The starting design is a nanobody that sits against an acylphosphatase from Actinomycetota, with all three CDR loops spread over a helix and a neighbouring strand. The structures and binding effects described here come from computer modelling, with no measurements behind them.

Target sequence: MLAVRIVVTGRVQGVGFRWWAQNTARALGLAGKVRNLPDGSVEIIAQGEPDAVRRLLRFTIEQPPTTGRPGWVDDYDLTWPEPIPGRIGFSAN

Starting nanobody: QVQLVESGGGLVQVGGSLRLSCVVSGSISTIIEMGWYRQAPGKRREMVADIIGGSSTSYAGSVKGRFTISRDNAKKTSYLQMNNVKPEDTGVYYCRLYLRSEYWGQGTQVTVSS

A model of the two together, with the target as the first chain:
């Protein structure tokens, strides 16, 4: 079980980024959430199998995207929180 | 530019130990993955070990239990501790990192002698 907090900057709000992230995370079997932050960035918190977390992370930050990810990612920052036992589903706020 | 410099390779006896280091320099975003690959003469380059985050590790079956990968994010360095080495561990060991694209070092030779 691995958890990651990803914060991306760039043209990432108002472009469908959160819906892409939710759909992608669900397809990978990941639990967590995605939300817009007040500073214009997008925050993703995801947890699950390490290979699935790795895939979401790579898809999220790559530029140009290979997965139909909308927007343009200028930069990113990562932290590695502890997984929350029993967490299910992936929401977009 | 991003540069990867491997060190610590050399000659080691069967059953012995060796520690490889890979130092990343240059202006870079947060490193996502660091890893080690190896290539013996006439063979394809194969994954040896890889680490994501601070502690999520993966190993080739042939080295599991004998090799340990670690990373020091502050020093932008990864380490491969090789214990109980075998002749089949002989090859050129390459450092790899991923931060938005893949980067490779030039390789360091490890030779296991009986």
């Amino acid at each position: 079980m691995l958890a990651v907090r990803i914060v991306v900057t760039g043209r990432v709000q108002g472009v469908g980024f959160r819906w892409w992230a939710q759909n992608t995370a669900r397809a990978l079997g990941l639990a967590g959430k995605v939300r817009n932050l007040p500073d214009g960035s997008v925050e993703i918190i995801a947890q699950g199998e390490p290979d699935a977390v790795r895939r979401l992370l790579r898809f999220t930050i790559e530029q140009p995207p290979t997965t139909g990810r909308p927007g343009w990612v200028d930069d990113y920052d990562l932290t590695w929180p502890e997984p929350i036992p029993g967490r299910i589903g992936f929401s977009a706020n | 530019q991003v540069q990867l410099v491997e060190s610590g390779g050399g000659l080691v006896q069967v059953g012995g130990s060796l520690r490889l280091s890979c130092v990343v320099s240059g202006s870079i975003s947060t490193i996502i993955e660091m890893g080690w690959y190896r290539q013996a003469p006439g063979k394809r380059r194969e994954m040896v070990a890889d680490i994501i985050g601070g502690s999520s590790t993966s190993y080739a079956g042939s080295v599991k239990g004998r090799f340990t990968i670690s990373r020091d994010n502050a020093k932008k360095t990864s380490y491969l501790q090789m214990n109980n080495v075998k002749p089949e561990d002989t090859g050129v060991y390459y450092c790899r990192l991923y931060l938005r694209s893949e980067y490779w070092g030039q390789g360091t030779q490890v030779t296991v002698s009986s």

Residues are numbered sequentially along each chain, with no antibody numbering scheme. Nanobody E33 and D50 face the helix's arginines, and I32 lies against target L57, I61 and Y76. Nanobody S29, T30, L99 and R100 hydrogen-bond along the strand. Every replacement is made in the nanobody, and each mutant is built from the running best and compared with it.

## G53I

G53, in CDR2, only grazes target W80. What does G53I do to target engagement?

Engagement is probably weaker, and the mutant cannot be placed reliably on the target. A branched side chain may crowd the loop or restrict a backbone shape that glycine allows.

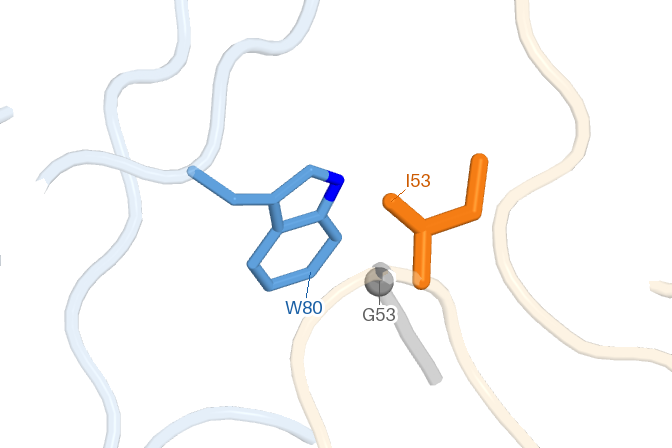
G53I beside target W80, with the old side chain in gray, the new one in orange and target residues in blue. Throughout, dashed lines are the polar contacts of just the one model drawn; a bond that most other predictions lack is treated as absent in the text.

## R100H

R100, in CDR3, hydrogen-bonds to the backbone of target I61, V73 and D74 and rests against V73 and Y76. What is the expected effect of R100H?

It is expected to diminish binding. No dependable model of the complex emerges. Histidine is shorter and mostly neutral, so it probably cannot reach the same backbone oxygens.

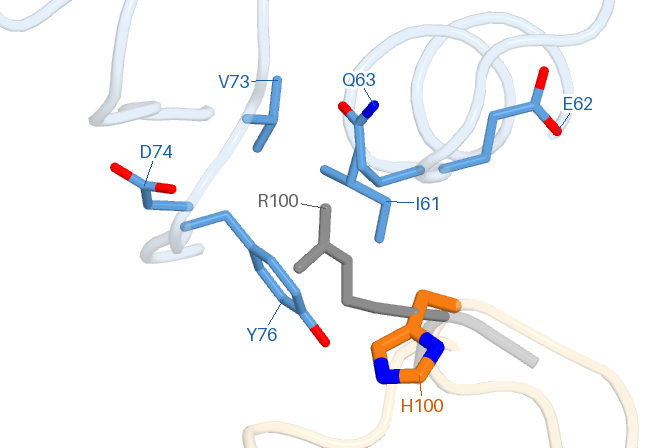
R100H with target I61, V73, D74 and Y76.

## D50L

D50, in CDR2, forms a salt bridge with target R54. Does the D50L mutant bind better?

No, predicted binding falls, and the pose is uncertain. Leucine has no charge to offer R54, which suggests that the salt bridge matters.

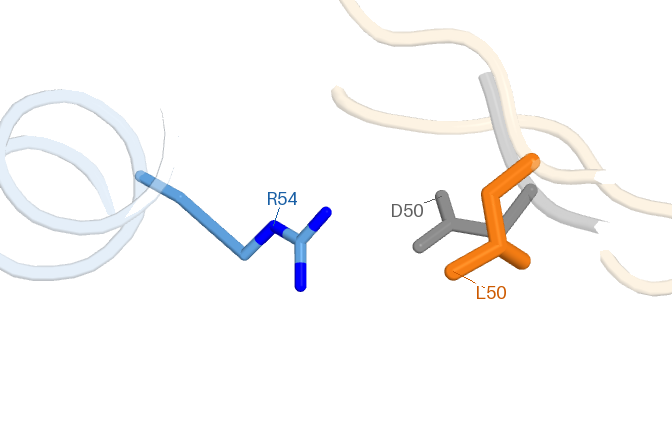
D50L with target R54.

## R100M

R100 links the target's helix and strand through their backbones. How does R100M affect engagement?

It probably weakens engagement, leaving no reliable pose. Methionine is long and flexible like arginine but donates no side-chain hydrogen bonds, so reach alone seems insufficient.

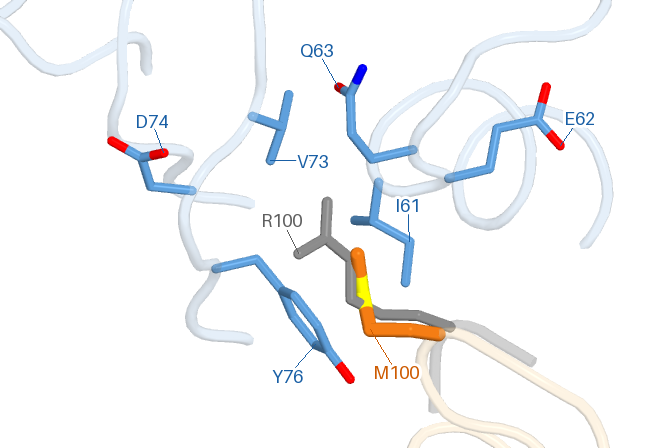
R100M laid onto the earlier design's pose, with target I61, V73, D74 and Y76.

## T30N

T30, in CDR1, makes a backbone hydrogen bond to target Y76 and leans on L78. What should T30N do to binding?

It is expected to enhance binding greatly, and the mutant becomes the running best. N30 keeps the backbone bond, lies against Y76 and adds hydrogen bonds to the backbone of Y76 and L78. Nanobody S29 lets go of target D75 and Y76, while nanobody S56 shifts from L2 to P50. An amide suits an exposed strand edge, but with the loop also resettling, the new bonds may not be the cause.

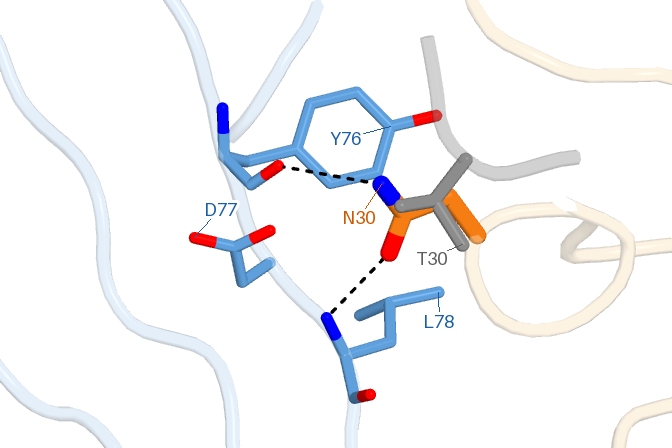
T30N with target Y76, D77 and L78.

## N30A

N30 bonds to the target strand through both backbone and side chain. Does N30A enhance binding?

No, predicted binding is about the same, and the running best keeps N30. A30 retains the backbone bond to Y76 and touches L78, while nanobody S29 regains D75 and Y76. Either the amide's bonds are dispensable or the restored contacts make up for them.

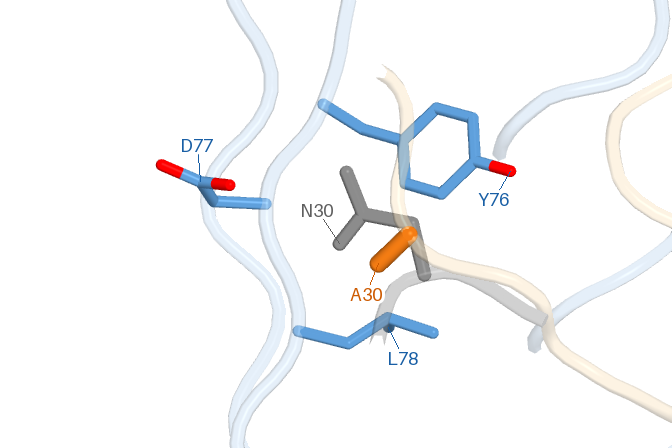
N30A with target Y76, D77 and L78.

## E33D

E33, in CDR1, lies against target R54 and forms salt bridges with R54 and R58. What follows for engagement from E33D?

Engagement is probably much stronger, and this mutant is the new running best. D33 keeps the same contacts. Nanobody I32 now meets R58 and nanobody Y98 meets I61, although nanobody R96 comes near the like-charged R54. The shorter acid may draw the loops closer to the helix.

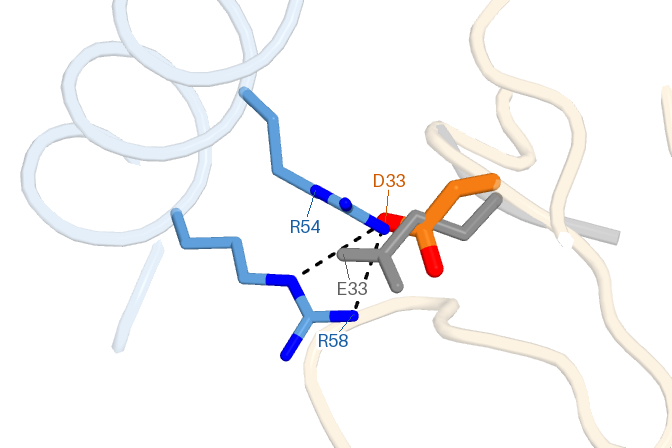
E33D with target R54 and R58.

## N30S

N30 now touches target D77 as well as Y76 and bonds to the backbone of Y76 and L78. What effect is expected from N30S?

Binding is expected to diminish. S30 keeps the main-chain bond to Y76 and a bond to the L78 backbone, but loses the other Y76 bond and the D77 contact. Nanobody S29 regains D75 and Y76, while nanobody Y98 leaves I61. Since alanine was tolerated before E33D, the lost amide is an incomplete explanation, and a shift in seating may contribute.

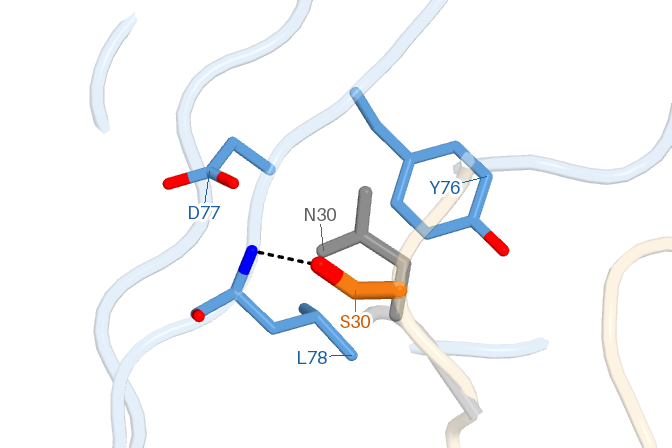
N30S with target Y76, D77 and L78.

## R100Y

R100 keeps its backbone partners and now rests against target I61 as well as V73 and Y76. Does R100Y improve binding?

No, predicted binding drops sharply, with no trustworthy pose. A rigid ring bearing a hydroxyl probably cannot reproduce arginine's spread of hydrogen bonds.

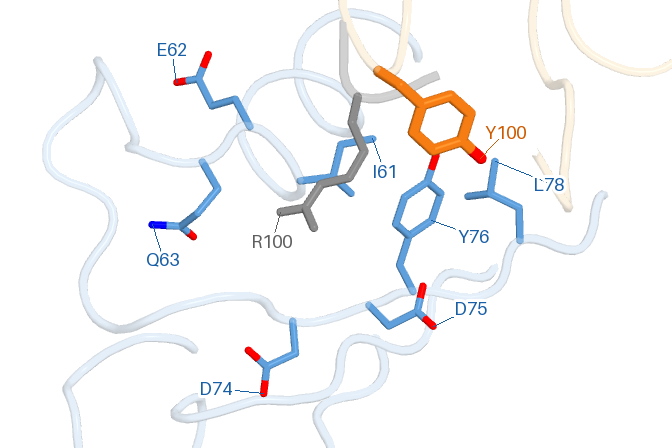
R100Y laid onto the earlier design's pose, with target I61, D74, Y76 and nearby residues.

## D33H

D33 pairs with target R54 and R58. How does engagement respond to D33H?

It is probably far weaker, and the complex cannot be modelled with confidence. Histidine removes the negative charge and likely crowds the arginines.

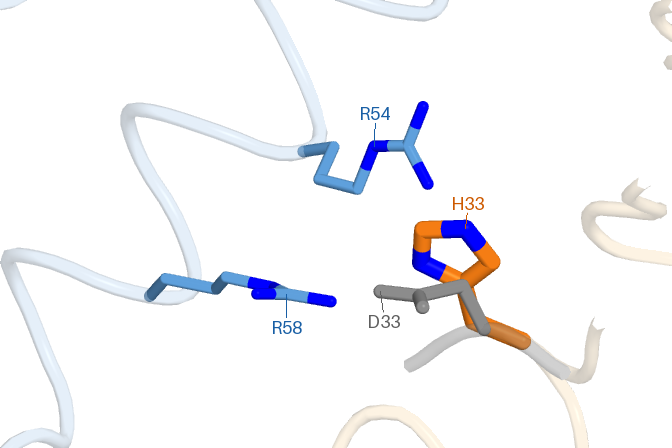
D33H laid onto the earlier design's pose, with target R54 and R58.

## R100L

R100 makes both hydrogen bonds and nonpolar contacts around target I61 and V73. What is the expected result of R100L?

Binding is expected to diminish greatly, and the placement is uncertain. Leucine could suit the nonpolar neighbours, but it offers the backbone oxygens nothing, which is the likely problem.

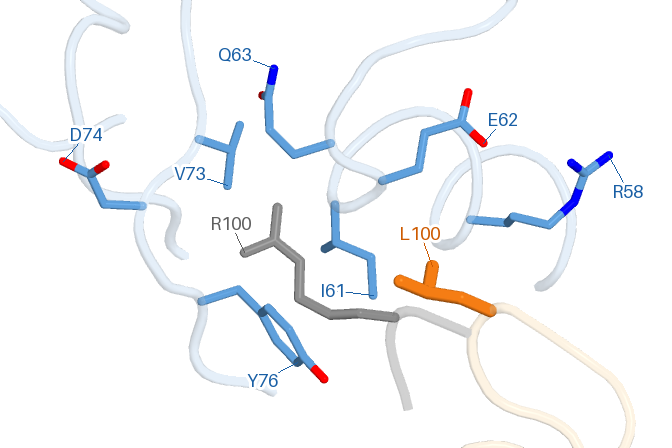
R100L with target I61, V73, D74, Y76 and nearby residues.

## S56L

S56, in CDR2, touches target P50. Does the S56L mutant bind more strongly?

No, it is predicted to bind less well. L56 reaches both L2 and P50, but nanobody I52 loses its contact with P50. The larger side chain may simply displace a useful neighbour.

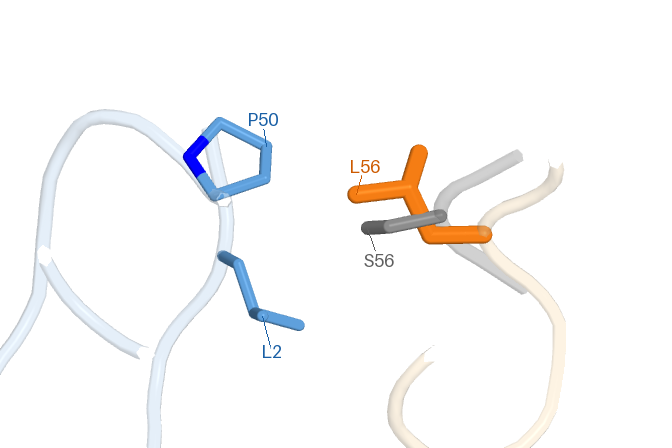
S56L with target L2 and P50.

## I32F

I32, in CDR1, nestles against target R54, L57, R58 and I61. What does I32F mean for engagement?

Engagement is probably much weaker. F32 leaves R54 and extends to L78 and W80. Nanobody N30 gains contact with L78 but loses its main-chain bond to Y76, and nanobody Y98 leaves I61. The ring appears too large, prying CDR1 out of line with the strand.

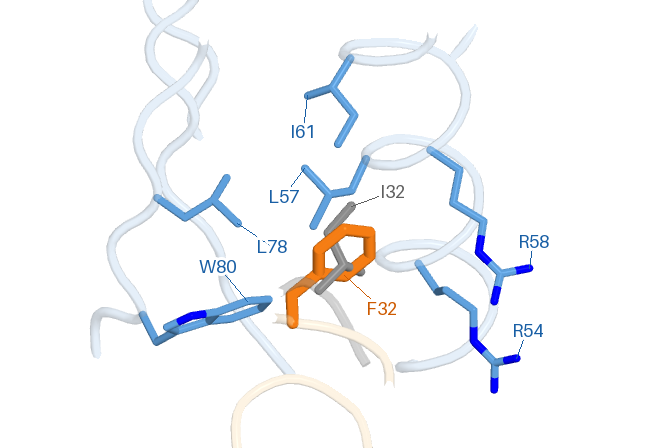
I32F with target R54, L57, R58, I61, L78 and W80.

## Y98E

Y98, in CDR3, lies against target R58 and I61. How is Y98E expected to affect binding?

It is expected to diminish binding. E98 still touches R58 and gains a salt bridge with it, but loses I61. Nanobody I32 loses contact with R58, and D33 rests less closely on R54. The added charge apparently cannot replace the ring's broad surface.

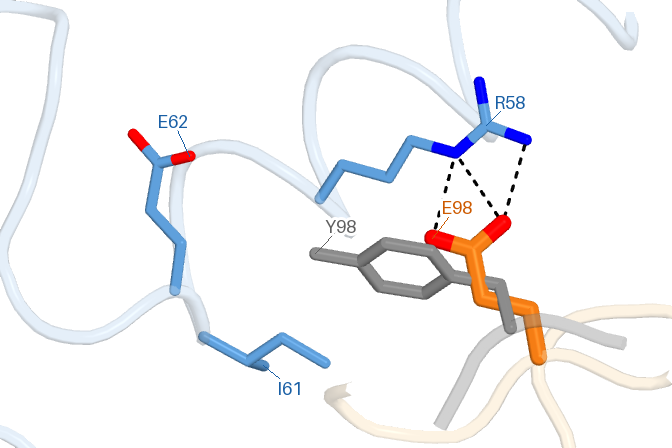
Y98E with target R58, I61 and E62.

## D33L

D33 sets a negative charge beside target R54 and R58. Does D33L enhance binding?

No, modelled binding is greatly reduced, and no reliable pose is found. Leucine branches much as aspartate does, so the missing charge is the likelier cause.

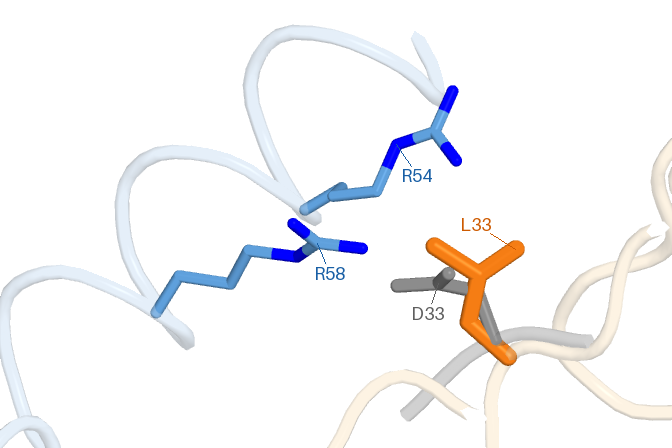
D33L laid onto the earlier design's pose, with target R54 and R58.

## D33F

D33 holds salt bridges to target R54 and R58. What is the consequence of D33F for engagement?

Engagement is probably far weaker, with the pose left in doubt. Aromatic rings can stack on arginine, but here that seems no substitute for a compact acid.

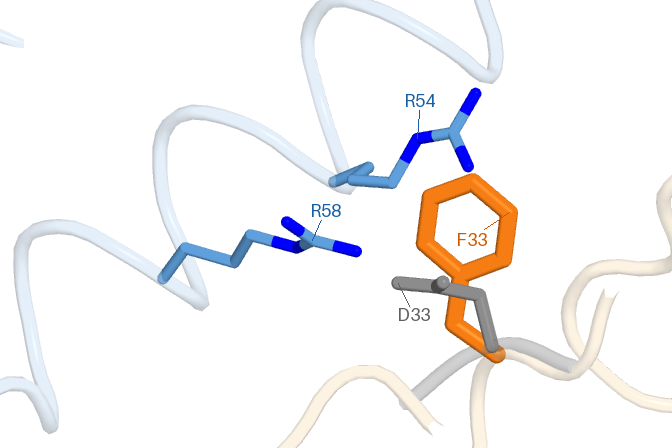
D33F laid onto the earlier design's pose, with target R54 and R58.

## I31V

I31, in CDR1, only brushes target L78 and W80. What effect should I31V have on binding?

It is expected to enhance binding, and the mutant becomes the running best. V31 only brushes L78, so direct contacts do not explain the gain.

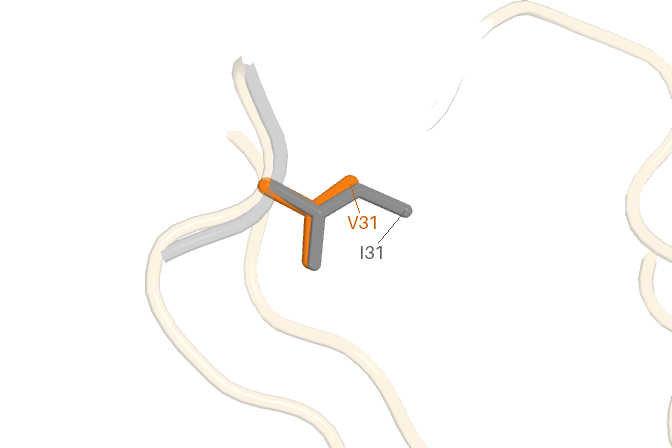
I31V, with no target residue close enough to be drawn.

## D33Y

D33 still bridges target R54 and R58. Does the D33Y mutant bind better?

No, predicted binding is much poorer, and the pose is unreliable. Tyrosine's hydroxyl can accept a hydrogen bond, but the side chain is bulky and uncharged, which probably suits the arginines badly.

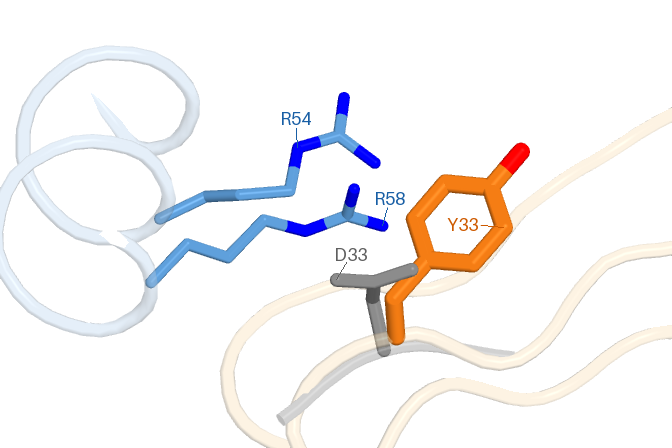
D33Y laid onto the earlier design's pose, with target R54 and R58.

## Y98D

Y98 covers target R58 and I61. How does Y98D change engagement?

Engagement is probably much weaker. D98 forms a salt bridge with R58 but gives up the close fit against both residues. Nanobody I32 and D33 ease away from R54, while I52 gains W80. As with glutamate, lost surface seems to outweigh added charge.

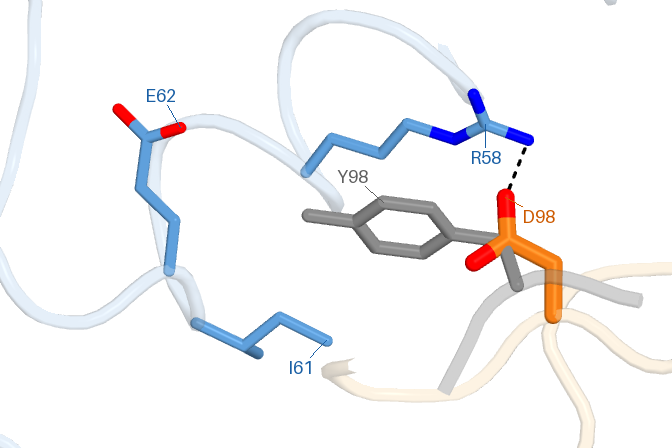
Y98D with target R58, I61 and E62.

## The final design

The best design overall carries T30N, I31V and E33D. It is predicted to bind far better than the starting nanobody, and its interface is modelled with confidence.

Final sequence: QVQLVESGGGLVQVGGSLRLSCVVSGSISNVIDMGWYRQAPGKRREMVADIIGGSSTSYAGSVKGRFTISRDNAKKTSYLQMNNVKPEDTGVYYCRLYLRSEYWGQGTQVTVSS

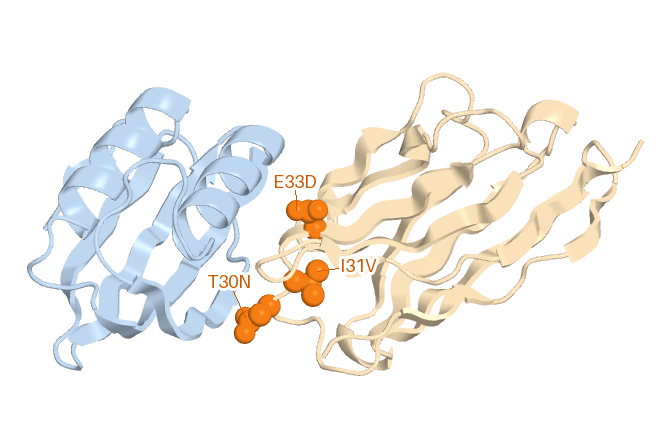
The whole final complex, with the target in pale blue, the nanobody in pale orange and the side chains that differ from the start as orange spheres.

## What the target wants

The predictions favor acids facing target R54 and R58. Nanobody position 33 does best with aspartate, ahead of glutamate, and D50 is worth keeping for R54. Nanobody E102 also pairs with R58 in the final model, though it is never varied. The same helix favors nonpolar cover from isoleucine at 32 and tyrosine at 98.

Along the strand, the predictions favor arginine at 100, bonding to the backbone of target I61, V73 and D74, and a main-chain bond from position 30 to target Y76. Asparagine serves well at 30, although alanine matches it in the one setting tried. Valine is preferred to isoleucine at 31.

The predictions argue against uncharged side chains at 33 or 50, giving up R100, trading the ring at 98 for an acid, and adding bulk at 32, 53 or 56.